# Mutational analysis of an antibody Fv designed against a helix-turn-helix protein

The target is a helix-turn-helix domain protein from Clostridiaceae, possibly one domain of a larger chain. Its site combines an N-terminal patch, a charged loop and neighboring helical surfaces.

Target sequence: MLSDNIKRLMTVKNITSKKLAEMVGVSPTHISYILNNKREPSMELLNKIATALGVSIDEVFQTKSLNEPSSSSKNTSHDEKKKQISTVAAHLEEKNLTPQKLKLLNDYIDILFNDEF

Starting Fv: VH: EVQLQESGPSLVKPSQTLSLTCSVTGDSITIGQWSWIRKFPGNKLEYMGYIYDDGETSYHPSLKSRISITRDTSKNQYYLQLNSVTTEDTATYYCASNFNEVWGAGTTVTVSS VL: DIVLTQSPATLSVTPGDSVSLSCRASQSIYKMLHWYQQKSHESPRLLIKYATDLMSGIPSRFSGSGSGTDFTLSINSVETEDFGMYFCQQSYNSHKTFGGGTKLEIK

Modelled complex:
Amino acid sequence: MLSDNIKRLMTVKNITSKKLAEMVGVSPTHISYILNNKREPSMELLNKIATALGVSIDEVFQTKSLNEPSSSSKNTSHDEKKKQISTVAAHLEEKNLTPQKLKLLNDYIDILFNDEF
Amino acid sequence: EVQLQESGPSLVKPSQTLSLTCSVTGDSITIGQWSWIRKFPGNKLEYMGYIYDDGETSYHPSLKSRISITRDTSKNQYYLQLNSVTTEDTATYYCASNFNEVWGAGTTVTVSS
Amino acid sequence: DIVLTQSPATLSVTPGDSVSLSCRASQSIYKMLHWYQQKSHESPRLLIKYATDLMSGIPSRFSGSGSGTDFTLSINSVETEDFGMYFCQQSYNSHKTFGGGTKLEIK
Repeated sequence: MLSDNIKRLMTVKNITSKKLAEMVGVSPTHISYILNNKREPSMELLNKIATALGVSIDEVFQTKSLNEPSSSSKNTSHDEKKKQISTVAAHLEEKNLTPQKLKLLNDYIDILFNDEF
Repeated sequence: EVQLQESGPSLVKPSQTLSLTCSVTGDSITIGQWSWIRKFPGNKLEYMGYIYDDGETSYHPSLKSRISITRDTSKNQYYLQLNSVTTEDTATYYCASNFNEVWGAGTTVTVSS
Repeated sequence: DIVLTQSPATLSVTPGDSVSLSCRASQSIYKMLHWYQQKSHESPRLLIKYATDLMSGIPSRFSGSGSGTDFTLSINSVETEDFGMYFCQQSYNSHKTFGGGTKLEIK
């Protein structure tokens, strides 16, 4: 859920909903309703939220796994990435992948790494 | 549990004003956003507009000259008014809440002389 | 205005088939796309938010994918209760629009 990812980013950046509202120029109630799926955010507001949180808009749309480190550097070494990919591949070899599970997994990967420059 | 119910006339004459009521139970209309959507014959859906928690509204541009969405928070109701209707406004009208997660059953309105 | 083009207009399948329904936006809308189902004599039901987020109570055979301009609703092993109309809707701007719909019908 988009609201869940915004909440996660707020926690990582140590920004309260009151502070976020102040930074983007809306009421705290407005932010609270977006975070609780009571009000639909506009794309304009989502851009302001991304700017306030110091992240790209693509990061606002991403969903992080439970295993991702909080506030970690983006510059993971190339060797660390290869090791992580090998670990995931090994786990997948042990699973019974159905077409639907593979599609969901690929969609999740796209969400995590949605890097449109 | 949130429930929405549309009420109003099923028949309206051309050039008149269509007035519908959405009655809401299980949540306050002062929380979130509340919308009107219609479905034409032939299965085409149109998002007509919505009213926010603070009473501000947003309308479909093609309807801006004819549409008004209002509310009465003491009755927990919100309203659609569509002026100067034509036979092309014949549709099933729905009210819906909170990113369209809960919909009313819909009310069919025919515009005919 | 953001135009959403759904294809095919009609899709005839046998229960047990897997299907994909397409929605294409006239401009990038990121992931601001949502999927609805409407069966005969029922109100529309929200299936998926933000292209990929399955709503609570929706069977796991439904899934969504895509971002930008090209979006897909997939149904793995269609059941008889799945026949009806499917609509995409964008919330990228305040002028929200629906696609023209895809009718899923029994072959």

All structures and outcomes here come from computation, not from binding experiments. Binder residues are marked HC (heavy chain) or LC (light chain) and numbered sequentially along each chain, while unmarked residues are the target's. Each candidate is built on and compared with the current lead, initially the starting Fv.

The HC faces Y33 and the loop from N37 to E40. The LC also reaches E40, and covers M1, L2 and a hydrophobic patch of M43, L46, I57 and F61.

## Around K38, R39 and the N-terminus

The first candidate combines HC D53Y, LC Y30F and LC K49I. HC D53 touches Y33 and forms a salt bridge with R39, LC Y30 lies against M43, I57 and F61, and LC K49 meets M1. The set is predicted to be damaging. Both LC positions keep their partners, while HC Y53 adds T29 and hydrogen-bonds to R39. Losing the salt bridge may be the cost, but no mutation is isolated.

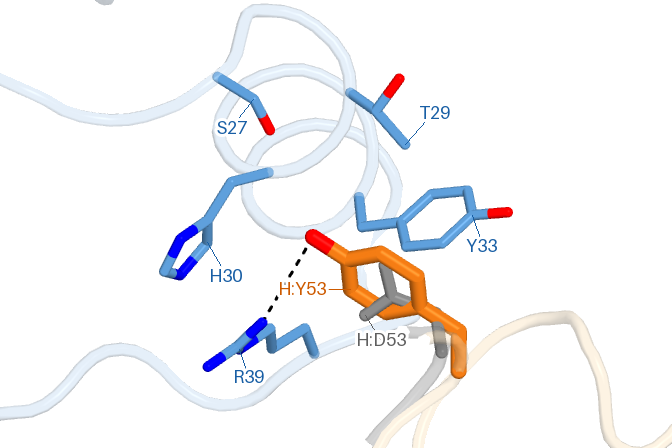
HC D53Y near target S27, T29, H30, Y33 and R39, with the old side chain gray, the new one orange and target residues blue. Throughout, dashed lines are the polar contacts of just the one model drawn; the text follows the consensus of the predictions, so the two can differ.

HC G32Y replaces a CDR-H1 glycine that only grazes Y33, K38 and R39. It comes out behind in the prediction. The tyrosine reaches K38, but HC D27 loses its salt bridge to that lysine, HC Q33 its backbone hydrogen bond to it, and HC I31 its contact with Y33. The ring probably displaces the loop.

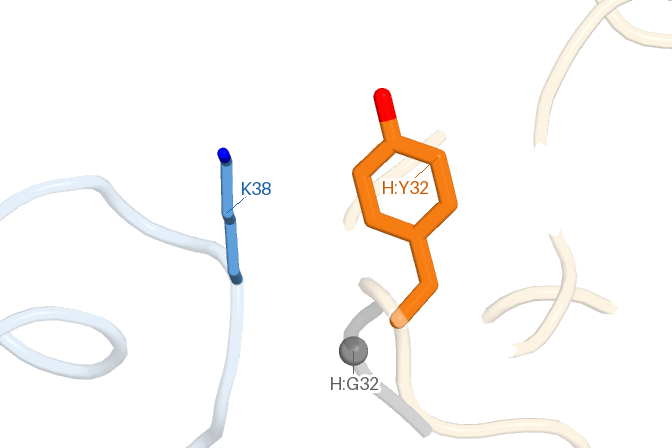
HC G32Y beside target K38, with the old binder laid onto the new pose.

HC Y52M changes a CDR-H2 tyrosine resting against R39. It is predicted to be harmless, without displacing the current lead. Methionine keeps the contact and HC D54 gains a salt bridge to R39, so the ring seems dispensable.

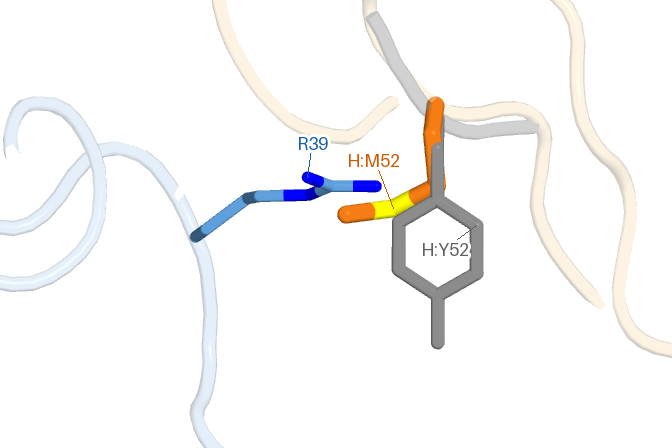
HC Y52M beside target R39.

LC D53T alters a CDR-L2 aspartate that touches M1 and hydrogen-bonds to its backbone. The prediction is essentially level, and the current lead stays. Threonine makes no lasting contact, but new LC contacts with D58, F61 and T63 may compensate.

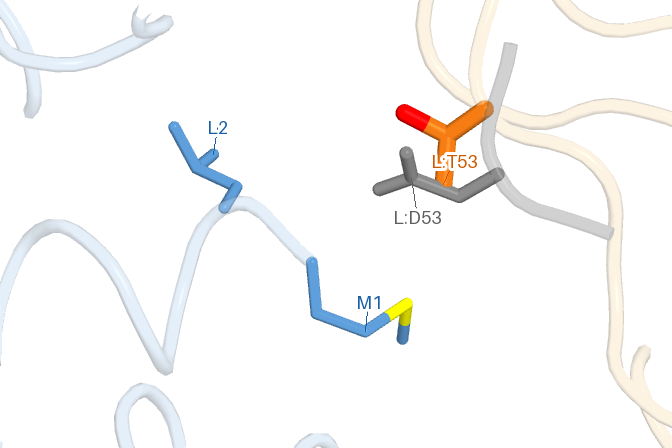
LC D53T near target M1 and L2.

## Aromatic contacts with L2, M43 and R39

LC Y30E, LC Y50N and LC Y92F are introduced together, where the tyrosines respectively cover M43, I57 and F61; L2; and M43. This candidate is far inferior by the score, and its placement is unreliable. Polar groups on hydrophobic surfaces are a plausible cause, though the individual effects are unresolved.

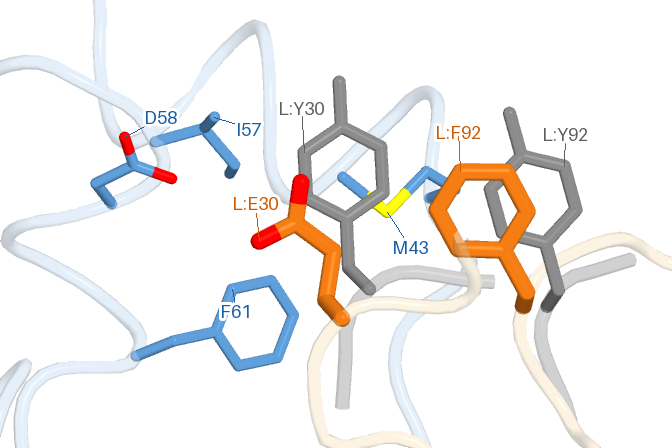
LC Y30E and LC Y92F with target M43, I57, D58 and F61.

LC Y50R alone exchanges the CDR-L2 ring on L2 for a flexible cation. It is predicted to be severely harmful. No dependable binding geometry emerges, perhaps because arginine covers a leucine poorly.

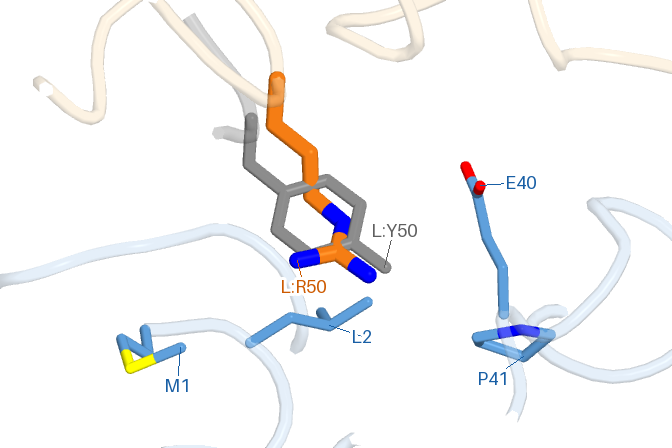
LC Y50R near target M1, L2, E40 and P41.

The next candidate joins HC G32R and HC Y52M to LC Y50R, altering the glycine near K38 and the tyrosines on R39 and L2. It falls far behind in the prediction, again with an uncertain pose. LC Y50R alone could account for this, so little is learned about the HC mutations.

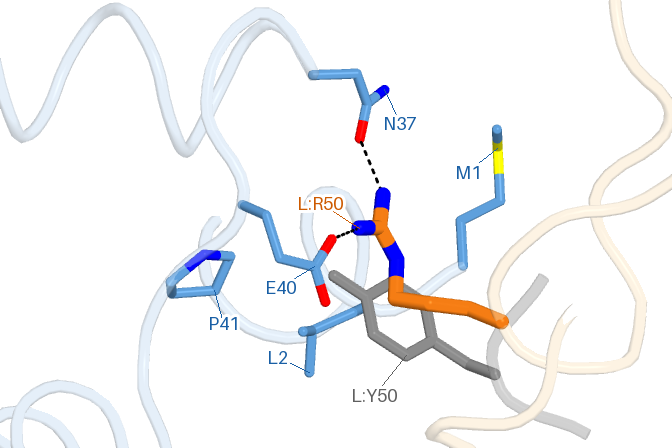
LC Y50R in the combined candidate, with target M1, L2, N37, E40 and P41.

HC Y52W enlarges the ring against R39 and is predicted to be damaging. Tryptophan retains R39, but LC K49 leaves M1 and LC S91 no longer nestles against E40. Since methionine is tolerated, rigid bulk may be shifting the whole Fv.

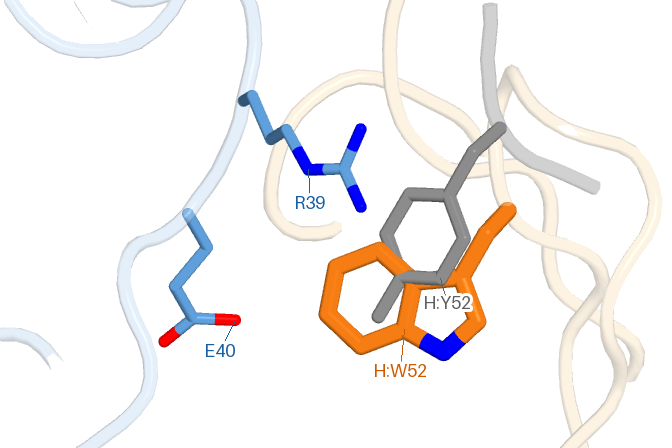
HC Y52W beside target R39 and E40.

LC Y50I substitutes a branched aliphatic side chain for the tyrosine on L2. The result is much inferior by the score, with no trustworthy pose. Hydrophobicity alone appears insufficient, pointing to the ring's reach or flat shape.

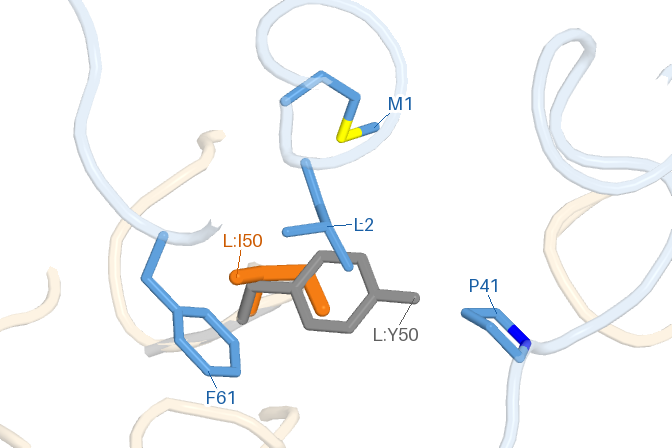
LC Y50I near target M1, L2, P41 and F61, with the variant laid onto the earlier design's pose.

## The surroundings of E40

HC F99N replaces a CDR-H3 phenylalanine lying against E40. The mutation is predicted to be advantageous, and this candidate becomes the current lead. Asparagine hydrogen-bonds to the backbone of N37 and E40, while LC K49 trades its M1 contact for a salt bridge with E40. A smaller side chain may let the target loop settle among its partners.

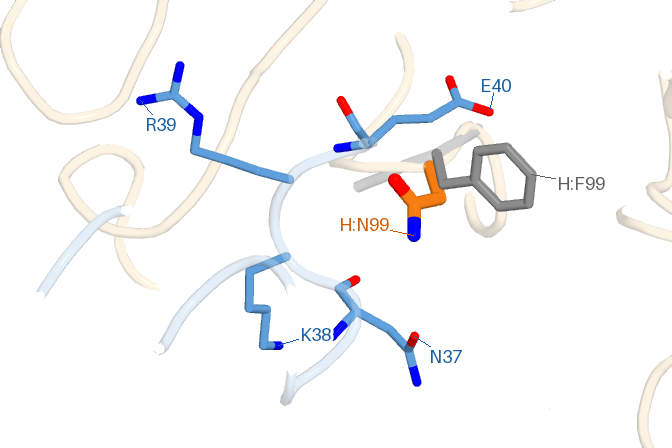
HC F99N with target N37, K38, R39 and E40.

LC S91Y enlarges a CDR-L3 serine next to E40, its hydrogen-bond partner in the starting Fv. The prediction marks it as strongly harmful, and the complex cannot be placed with confidence. The ring probably takes space that the glutamate needs.

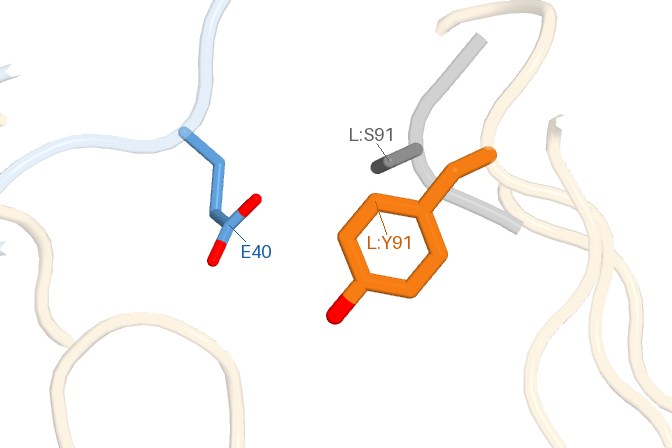
LC S91Y beside target E40.

HC Q33M changes a glutamine that touches R39, hydrogen-bonds to the E40 backbone and pairs its own backbone with that of K38. It comes out far behind in the prediction. The K38 pairing survives, but methionine merely touches E40, and LC Y92 loses a backbone hydrogen bond with M43. The glutamine amide likely holds the loop in register.

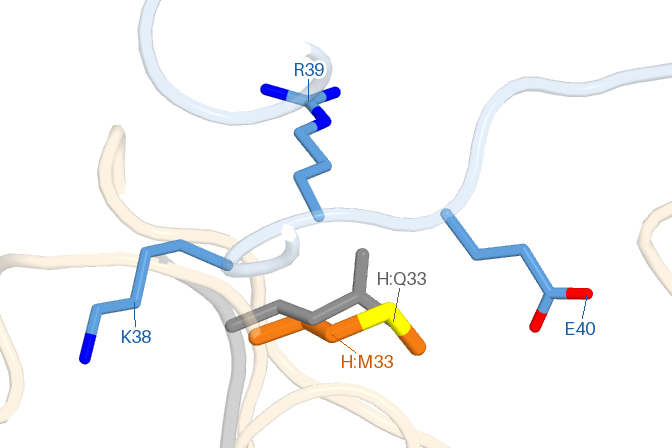
HC Q33M with target K38, R39 and E40.

LC H34F removes a histidine that hydrogen-bonds to E40 in the current lead. This is predicted to be highly damaging. Phenylalanine scarcely reaches E40, and HC contacts with N37 and K38 also disappear, suggesting that the carboxylate needs a donor here.

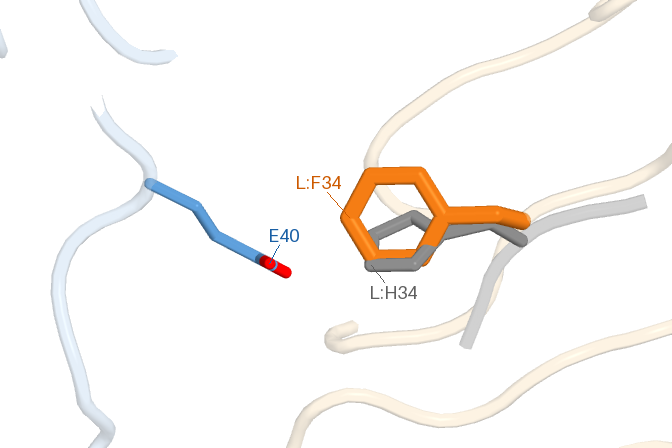
LC H34F beside target E40.

## The basic loop and hydrophobic surfaces

HC I31F, HC N98R and LC Y50W alter residues that touch Y33 and K38, K38 alone, and L2, respectively. Together they are inferior by the score. HC F31 keeps only Y33, HC R98 brings positive charge close to K38, and LC W50 covers L2 and P41. Repulsion may contribute, although blame cannot be assigned. The retained pose is consistent with a preference for a ring at LC position 50.

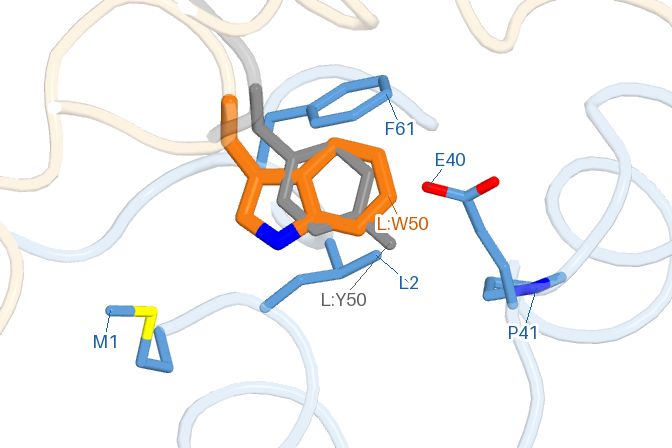
LC Y50W with target M1, L2, E40, P41 and F61.

LC M32L changes the CDR-L1 methionine seated against M43, L46 and F61. It is predicted to be helpful and is carried forward. Leucine keeps the same partners, HC D54 gains a salt bridge with R39, and LC K49 regains M1. The less flexible side chain may fit the patch more snugly.

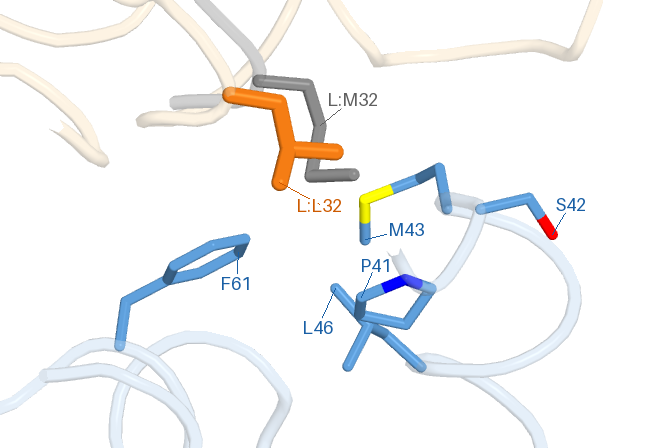
LC M32L with target P41, S42, M43, L46 and F61.

HC S58G, HC N98Y and HC N99L follow as a set. HC S58 has no persistent target contact, HC N98 touches K38, and HC N99 touches E40 and hydrogen-bonds to the N37 backbone. The candidate comes out ahead in the prediction and becomes the current lead. HC G58 stays clear of the target, HC Y98 lies against K38, and HC L99 spans N37, R39 and E40. Broader nonpolar contact may outweigh the lost hydrogen bond and the lost HC D27 salt bridge to K38, but no single mutation can be credited.

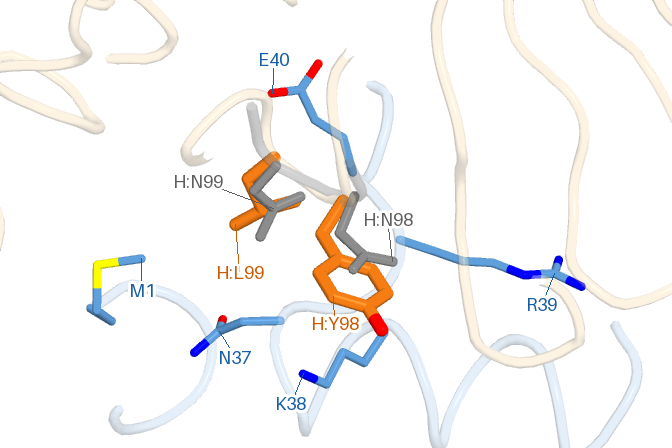
HC N99L and HC N98Y with target M1, N37, K38, R39 and E40.

LC Y30F, now alone, removes the hydroxyl from the ring on M43, I57 and F61. It is predicted to be tolerated, with no clear gain, and is not adopted. The contacts persist, implying that the hydroxyl adds little.

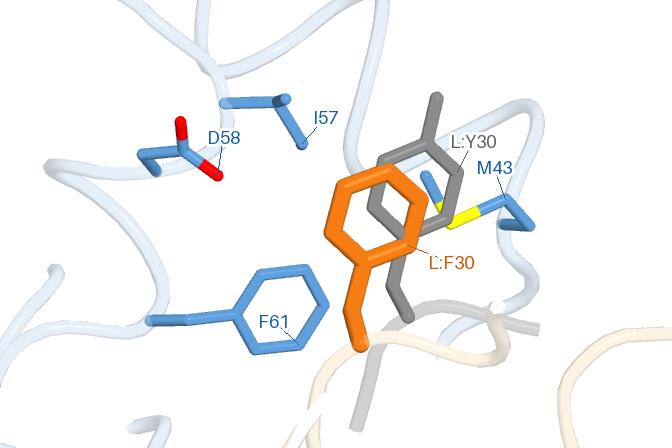
LC Y30F with target M43, I57, D58 and F61.

LC Y50R is applied to the current lead, whose tyrosine touches both M1 and L2. It is far inferior by the score, and the pose is again unreliable. The adopted mutations apparently do not relieve the dependence on this ring.

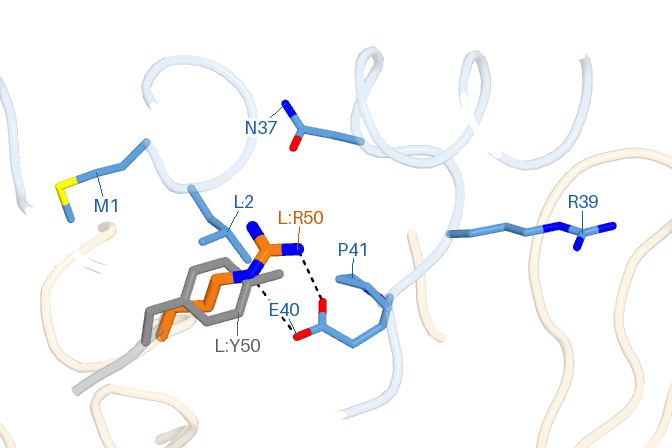
LC Y50R with target M1, L2, N37, R39, E40 and P41.

## The interface as a whole

The best design carries HC S58G, HC N98Y, HC F99L (by way of asparagine) and LC M32L. It is far ahead of the starting Fv in the prediction, with a confidently modelled interface.

Final Fv: VH: EVQLQESGPSLVKPSQTLSLTCSVTGDSITIGQWSWIRKFPGNKLEYMGYIYDDGETGYHPSLKSRISITRDTSKNQYYLQLNSVTTEDTATYYCASYLNEVWGAGTTVTVSS VL: DIVLTQSPATLSVTPGDSVSLSCRASQSIYKLLHWYQQKSHESPRLLIKYATDLMSGIPSRFSGSGSGTDFTLSINSVETEDFGMYFCQQSYNSHKTFGGGTKLEIK

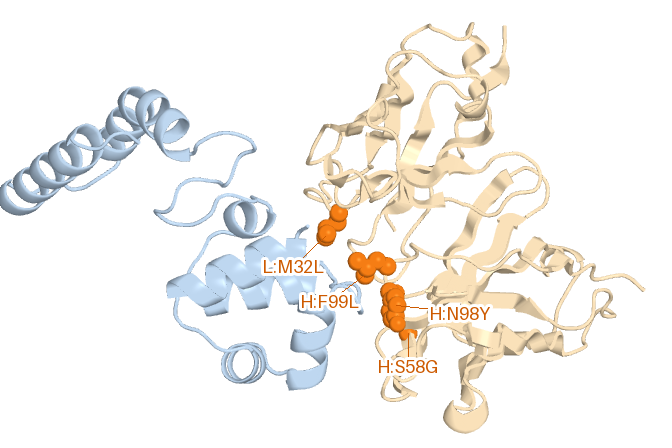
The whole final complex, with the target pale blue, the binder pale orange and side chains that differ from the start as orange spheres.

The predictions favor a close, polar setting for E40: small LC S91, hydrogen-bonding LC H34, HC Q33 on the target backbone, and salt bridges from LC K49 and LC K96. Beside it, they favor asparagine over phenylalanine at HC position 99, or leucine together with HC Y98 and HC G58. In the best model, HC D53 and HC D54 supply negative charge to R39.

On the hydrophobic surfaces, the predictions favor LC Y50 over M1 and L2, leucine at LC position 32, and either tyrosine or phenylalanine at LC position 30. They disfavor arginine or isoleucine in place of LC Y50, bulky rings at HC positions 32 and LC 91, tryptophan at HC position 52, loss of the donors around E40 and, less certainly, positive charge near K38.